User: The target is a YbjN domain-containing protein from an unclassified Sphingomonas, possibly just one domain of it.

Target sequence: MKRFFAVAALVAAPLHAQAERPIGVETPSALHAALKDMGYAPEALDLSGAPSTVITSNDSRYWVVLGGCSDKKACKTLMIGSSFTDVMPPMEWVNKQNESFDLLKVWLNDKKQLAYSVQVPTSGITRPQLRALIDGLNNSSAQLGQDAIDAKLVK

The starting 68-residue minibinder: SKLEEAKKDEDFQKKMRALVEAIRKERAAEEKGKKGKYAALIKLYAQVIAGKFGISLKQVDEVAEAML

Predicted complex (target, then binder):
């Protein structure tokens, strides 16, 4: 009676076949296609400057920008970020937020609005990793927004 | 579902009560000709709740309406 061995063989085969492959996000069109396939509803890819698009996650809009590119391709960095248009905090508060977050960069944009982003290397990013990055950004954005509410920094 | 999980969470309930309070303040402000006084706060609370609990703004609005 060797029923367990047959089941174990079937499980092992699917595991190898499900190994996640890199998206190739260093290529802007590959990033854009992956975002579309993953349901983030990306706007048209903008190649007028640094390759970029805008996505929607949990009804929030995020800029997605590739950097360190050669000829609008072979990009080395991926940045995803946004801003709160109704929050204009003092710089001391912004510094404290940067001390609190592990991966989030926080600053004031040219309209003095609270802005934030994560930035990572493009190399080897898979669909699950990209989803985890965006989910983490959603969580960090929510915590940042709550901190602004608690500090009475909302107009 | 993520919404049903959120409804059991004490922090979700606390944040939803704060959102509902802001909405009630805005309704009272509107009656006094001060429409929009709490609009930014309502928007940010809703975004925070949606983001933290992984639900849509529509779902947040539906829960808030049920609490009003």
């Amino acid at each position: 009676m060797k029923r367990f061995f047959a089941v174990a063989a079937l499980v092992a085969a699917p595991l190898h076949a499900q190994a996640e492959r890199p998206i190739g996000v260093e290529t802007p069109s590959a990033l854009h296609a992956a975002l579309k396939d993953m349901g983030y509803a990306p706007e048209a890819l903008d190649l007028s400057g640094a390759p970029s698009t805008v996505i929607t996650s949990n009804d929030s809009r995020y800029w997605v920008v590739l950097g360190g590119c050669s000829d609008k391709k072979a990009c080395k960095t991926l940045m995803i970020g946004s801003s709160f248009t109704d929050v204009m905090p003092p710089m001391e508060w912004v510094n404290k937020q940067n001390e609190s977050f592990d991966l989030l960069k926080v600053w004031l944009n040219d309209k003095k609005q609270l802005a934030y982003s994560v930035q990572v290397p493009t190399s080897g990013i898979t669909r699950p990793q990209l989803r985890a990055l965006i989910d983490g950004l959603n969580n960090s954005s929510a915590q940042l927004g709550q901190d602004a509410i608690d500090a009475k920094l909302v107009k | 579902s993520k919404l049903e999980e959120a409804k059991k969470d004490e922090d979700f309930q606390k944040k939803m009560r704060a959102l509902v309070e802001a909405i009630r303040k805005e309704r009272a402000a509107e009656e006094k000709g001060k429409k929009g006084k709490y609009a930014a706060l309502i928007k940010l609370y809703a975004q925070v709740i949606a983001g933290k609990f992984g639900i849509s703004l529509k779902q947040v609005d539906e829960v808030a309406e049920a609490m009003l």

Where does it sit?

Expert: Against a helical stretch of the target from Asn138 to Ile149, nearby strands, and loops carrying Asn58, Asp59, Phe84, Asp86 and Val154. The binder's third helix supplies most of the contacts. Every structure and outcome here is computed, so each verdict comes from a prediction, not an assay.

User: The first step changes the binder's Leu41 to Tyr. Is it predicted to bind worse than the starting design, our incumbent?

Expert: Yes, worse. Leu41 rests against the target's Ile149, and the variant cannot be placed reliably. A larger, polar-tipped ring may fit this hydrophobic spot poorly.

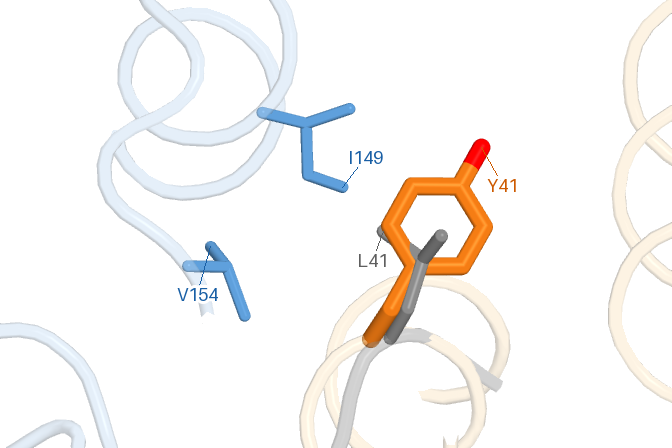
Leu41 to Tyr near Ile149 and Val154, with the old side chain gray, the new one orange and target residues blue. These views use one predicted model apiece and draw its polar contacts as dashes; the text follows the consensus of the predictions, so the two can differ.

User: Does Lys15 to Arg cost any predicted binding?

Expert: Yes, binding is lost in the model. Lys15, on the binder's second helix, hydrogen-bonds to the target's Gln146. Arginine keeps the charge but leaves the pose uncertain, so shape may matter here.

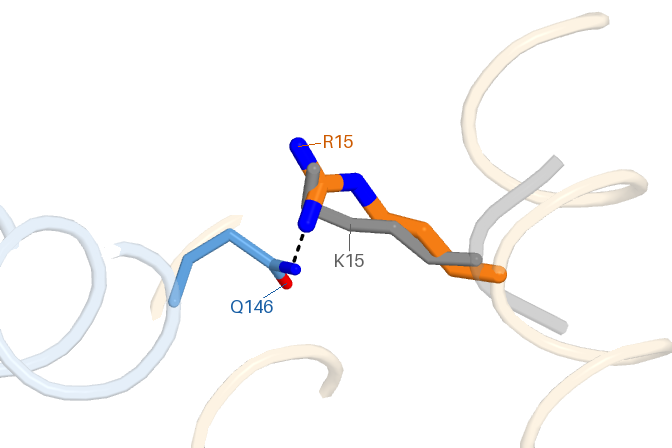
Lys15 to Arg beside the target's Gln146.

User: Rate Leu44 to Trp as a change to modelled binding.

Expert: Harmful, most likely. The binder's Leu44 nestles among the target's Phe84, Ile149 and Val154. With tryptophan no dependable pose emerges, perhaps because its rigid rings are too bulky.

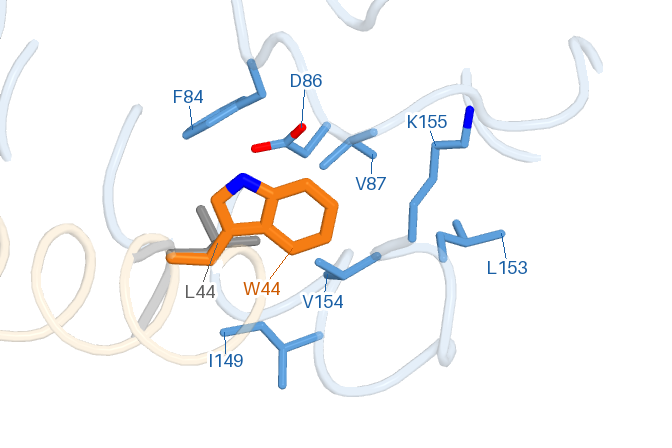
Leu44 to Trp, overlaid on the earlier pose, near the target's Phe84, Ile149 and Val154.

User: Do Leu44 to Thr, Val48 to Trp and Leu57 to Tyr together leave predicted affinity intact?

Expert: No, predicted affinity drops, and the placement is unclear. Besides shrinking Leu44, this enlarges Val48, which lies against the target's Ala142, Gly145 and Gln146, and Leu57, which meets its Asp59. No single edit can be blamed.

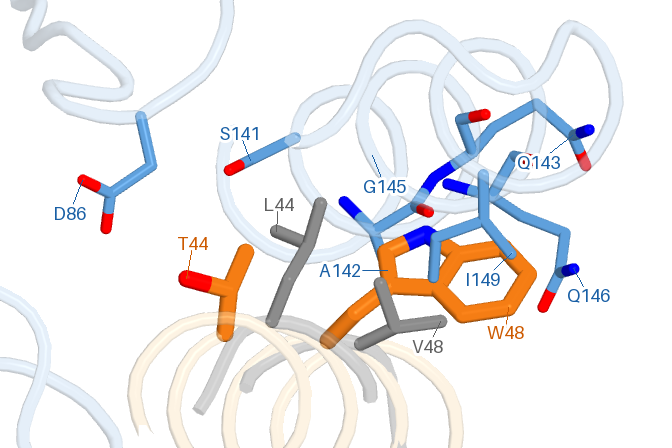
Leu44 to Thr and Val48 to Trp, overlaid on the earlier pose, near the target's Ala142, Gly145, Gln146 and Ile149.

User: If we make Tyr45 to Arg, do we lose predicted affinity?

Expert: No, the model has us gaining a great deal, and this becomes the incumbent. Both side chains lean on the target's Ile149 from the third helix, so the contacts don't explain the gain.

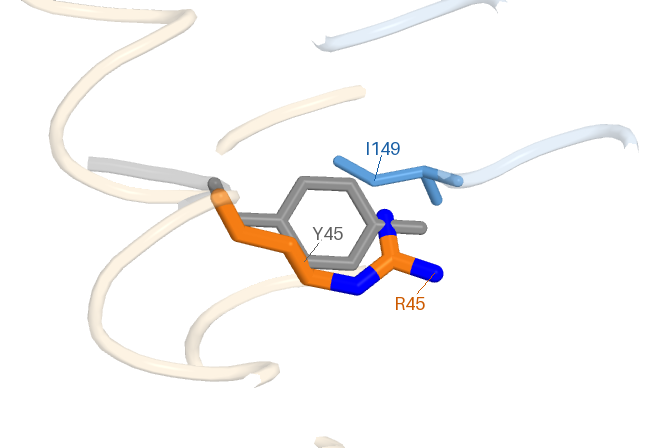
Tyr45 to Arg beside the target's Ile149.

User: If the incumbent acquires Lys15 to Ile, Lys37 to Trp and Gly54 to His, which way does modelled binding move?

Expert: Sharply downward, most likely, with no trustworthy pose. Isoleucine cannot make Lys15's hydrogen bond, while Lys37 and Gly54 only graze the target's Lys155 and Asn58, respectively. The missing bond is a plausible cause, but it isn't isolated.

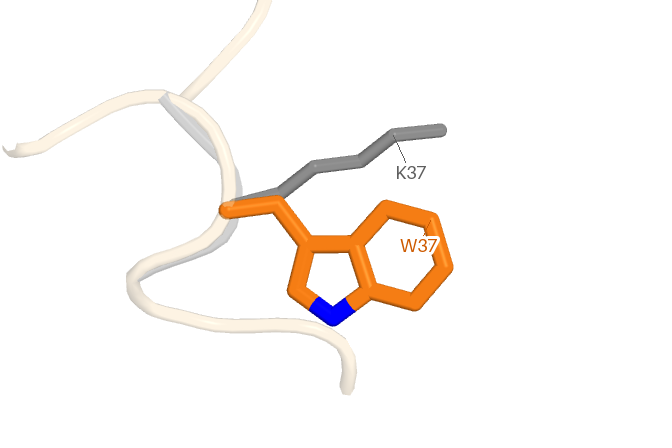
Lys37 to Trp, overlaid on the earlier pose, with no target residue close enough to draw.

User: Is the Leu44 to Met variant predicted to bind worse than the incumbent?

Expert: No, they're comparable, and Leu44 stays. Methionine keeps leucine's partners and adds the target's Val87 and Gly145. Elsewhere, the binder's Val48 gains contact with Ala142 while its Leu41 loses Val154. The pocket seems to accept a flexible hydrophobic chain of similar size.

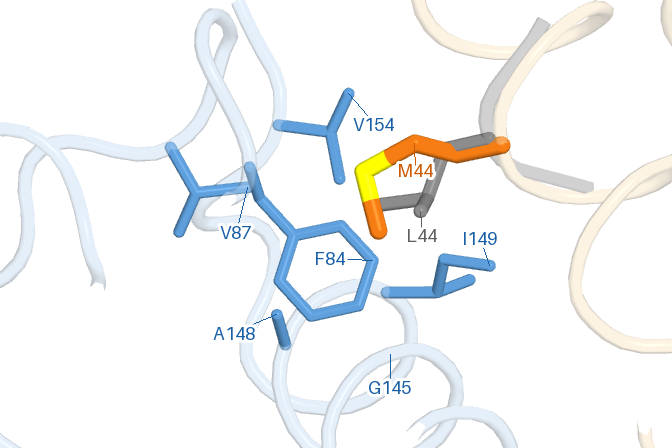
Leu44 to Met among the target's Phe84, Val87, Gly145, Ile149 and Val154.

User: Does Gly54 to Gln cost anything in the prediction?

Expert: No cost; predicted binding holds. Where the binder's loop glycine just brushes the target's Asn58, glutamine hydrogen-bonds to Asn58, Asn139 and the backbone of Asp135. Exposed bonds may merely replace bonds to water, and the edit isn't kept.

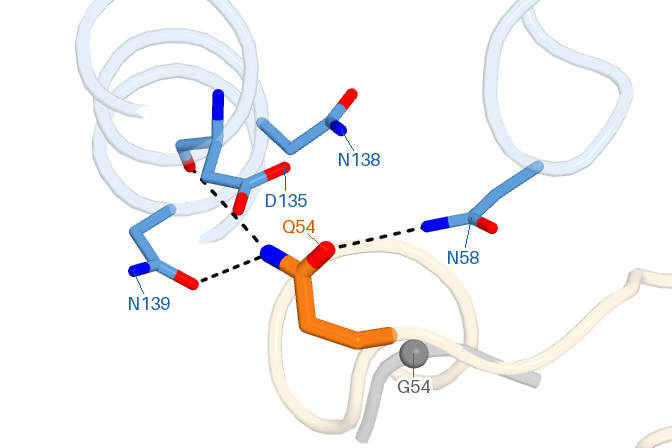
Gly54 to Gln near the target's Asn58, Asp135 and Asn139.

User: Rate Ala50 to Asn for predicted binding.

Expert: Beneficial, most likely, and it joins the incumbent. From the third helix, alanine hardly reaches the target's Asn58. Asparagine sits against it and hydrogen-bonds to its backbone and to Ser60, which suggests a small polar group suits this edge.

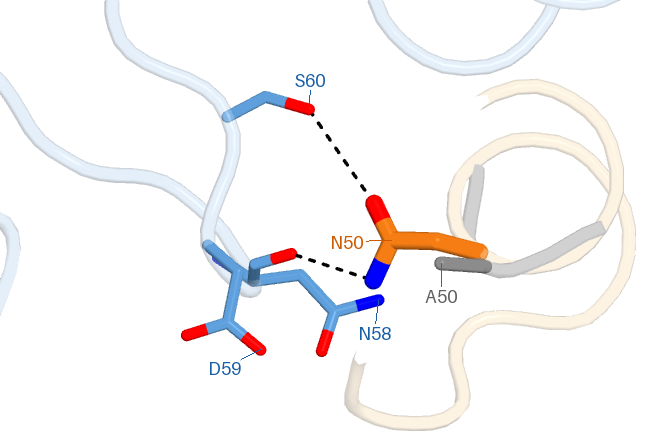
Ala50 to Asn beside the target's Asn58, Asp59 and Ser60.

User: Does Arg45 to Leu leave modelled affinity intact?

Expert: No, it drops steeply in the model. Leucine still touches the target's Ile149, as tyrosine and arginine do, so that contact can't be the distinction. Arginine's charge or long reach may matter.

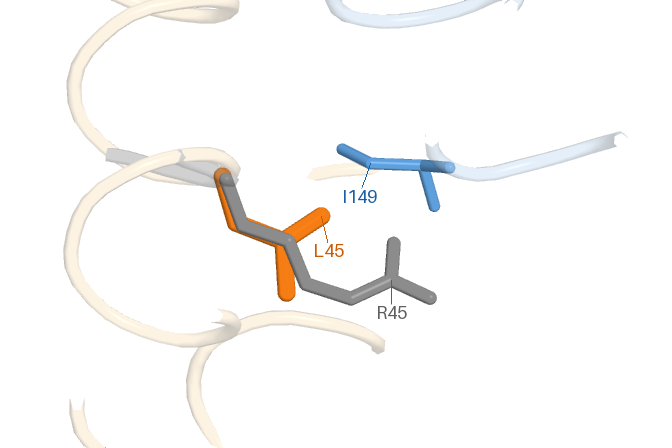
Arg45 to Leu beside the target's Ile149.

User: With Leu57 to Ala, do we lose predicted affinity?

Expert: Yes, it is predicted to fall a long way, and the pose becomes unreliable. Leu57, on the binder's fourth helix, lies against the target's Asp59 and hydrogen-bonds to it through its own backbone. Alanine retains that backbone, so the larger side chain may help hold it in position.

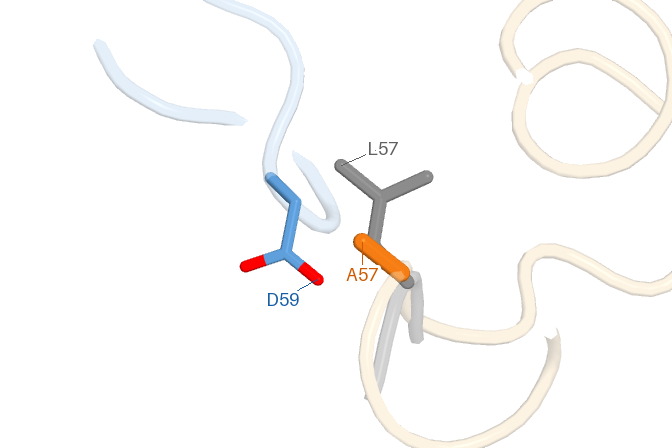
Leu57 to Ala, overlaid on the earlier pose, beside the target's Asp59.

User: Suppose the incumbent acquires Lys15 to Leu. Where does computed binding go?

Expert: Far downward, most likely. The hydrogen bond to the target's Gln146 gives way to a glancing touch. Given arginine's result too, the position seems to need lysine's particular reach and amino group.

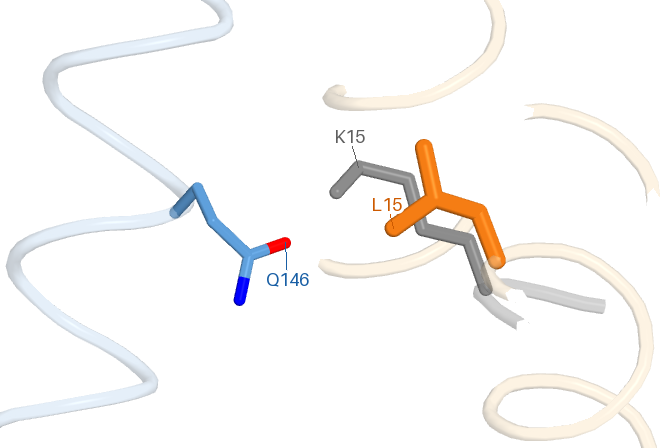
Lys15 to Leu beside the target's Gln146.

User: Is the Ser56 to Arg variant a worse binder in the model?

Expert: No, they're comparable, so Ser56 stays. This binder loop serine scarcely meets the target's Asp59, whereas arginine lies against it and forms a salt bridge. Ordering a flexible side chain may cost what the bridge earns.

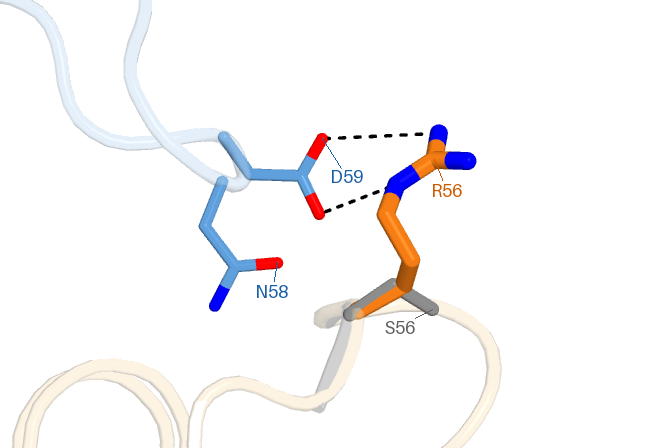
Ser56 to Arg near the target's Asn58 and Asp59.

User: Does Ile55 to Leu cost us predicted binding?

Expert: Yes, much of it is lost in the model. Neither side chain in this binder loop steadily contacts the target, yet the pose shifts and Lys15 loses its bond to the target's Gln146. Isoleucine may support the binder's shape from within.

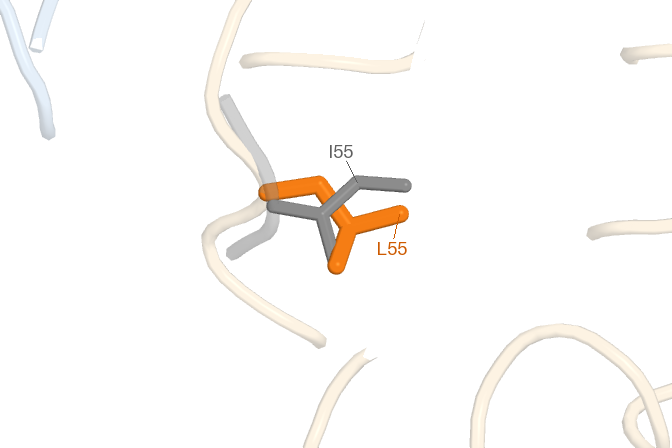
Ile55 to Leu, with the old binder overlaid on the new pose and no target residue close enough to draw.

User: Rate Gln13 to Trp, Ala28 to Glu and Arg45 to Tyr together.

Expert: Very harmful to predicted binding, most likely. Positions 13 and 28, on the second helix, make no lasting target contact before or after, and position 45 still meets the target's Ile149. Undoing the earlier arginine gain is the natural suspect, though the other edits could contribute.

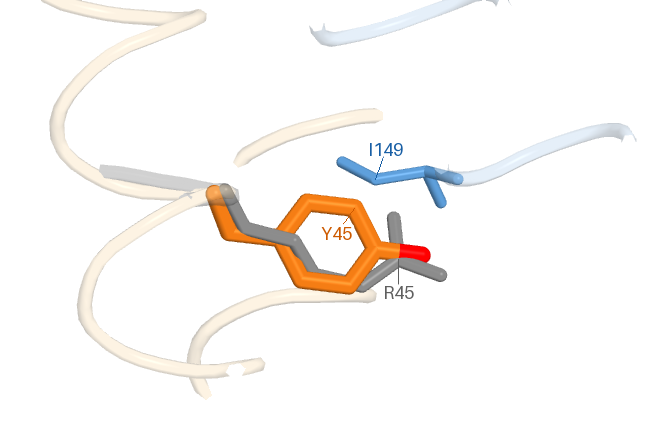
Arg45 to Tyr beside the target's Ile149.

User: Do Lys37 to Glu, Asn50 to Thr and Gly51 to Gln leave predicted affinity intact?

Expert: Predicted affinity actually increases, and all three enter the incumbent. Gly51 only skims the target's helix. Gln51 fits against Ser141 and Ala142, hydrogen-bonds to Ser60, Ser141 and Ala142's backbone, and bonds to Asn58 through its own backbone.

Thr50 keeps just the bond to Asn58's backbone, and Glu37, like lysine, only grazes the target's Lys155. The binder's Gln47 gains contact with Phe84, while its Leu57 stops nestling against Asp59. Gln51 filling a polar gap is a plausible explanation, but no variant separates the edits.

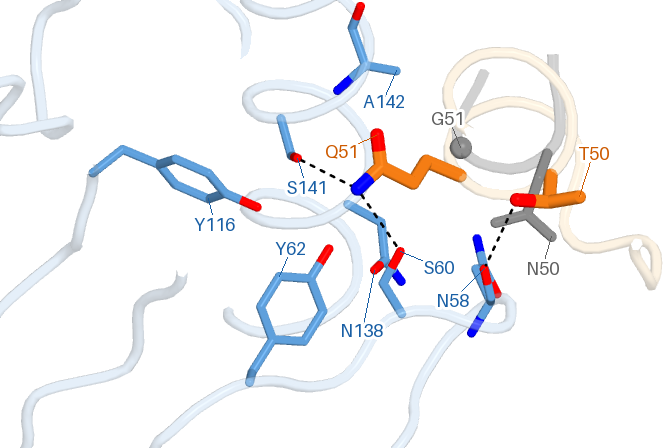
Gly51 to Gln and Asn50 to Thr near the target's Asn58, Ser60, Ser141 and Ala142.

User: If we make Lys15 to Arg, Leu44 to Ser and Gln51 to Arg, do we lose modelled affinity?

Expert: Yes, it falls heavily, and the model cannot settle on a pose. The edits alter the bond to the target's Gln146, the hydrophobic contact around its Phe84, and Gln51's polar network. Arg15 is already unfavorable alone, but the blame can't be divided.

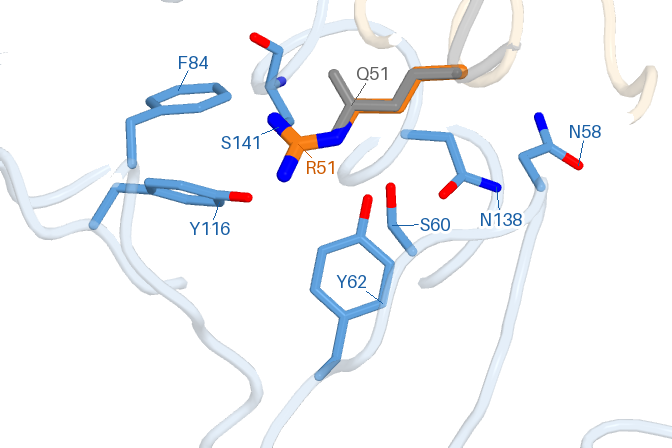
Gln51 to Arg, overlaid on the earlier pose, near the target's Asn58, Ser60 and Ser141.

User: If the incumbent acquires Gln47 to Gly, which way does predicted binding move?

Expert: Steeply downward, most likely, with the placement in doubt. Glycine removes the side chain resting on the target's Phe84 and may also loosen the binder's third helix.

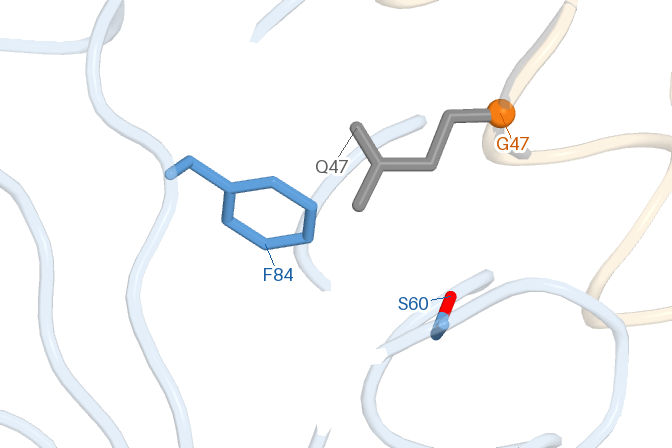
Gln47 to Gly, overlaid on the earlier pose, near the target's Ser60 and Phe84.

User: Which design comes out best overall?

Expert: The one carrying Lys37 to Glu, Tyr45 to Arg, Ala50 to Thr and Gly51 to Gln. It is predicted to bind far better than the start, with a confidently modelled interface that also includes a salt bridge from its Lys43 to the target's Asp86.

Its sequence: SKLEEAKKDEDFQKKMRALVEAIRKERAAEEKGKKGEYAALIKLRAQVITQKFGISLKQVDEVAEAML

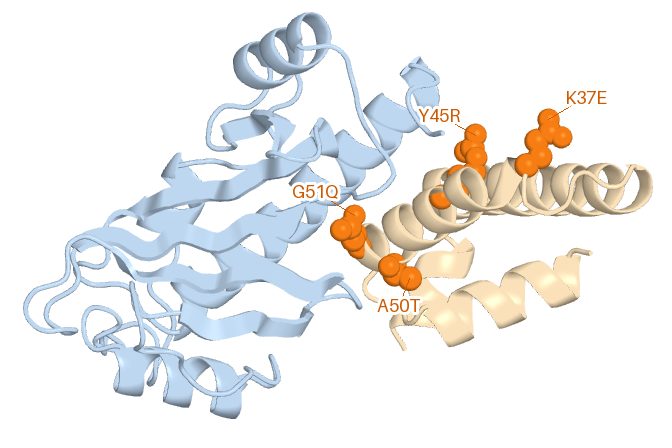
The final complex, with the target pale blue, the binder pale orange and side chains that differ from the start as orange spheres.

User: What does this target want from a binder?

Expert: The predictions favor medium-sized hydrophobic side chains against the target's Phe84, Ile149 and Val154: Leu41, and leucine or methionine at 44. Beside them they favor Arg45 and Gln47, with Val48 retained against the target's helix.

On the polar side, they favor Lys15 reaching the target's Gln146 and a small hydrogen-bonding residue at 50 facing its Asn58. Gln51 links the target's Ser60 and Ser141, though its benefit is seen only alongside other edits. Ile55 and Leu57 are worth keeping, possibly as structural supports.

They disfavor the aromatic rings tried at 41, 44 and 45, leucine at 45, replacing Lys15, and trimming 47 or 57. Extra polar contacts from loop positions 54 and 56 bring no predicted gain.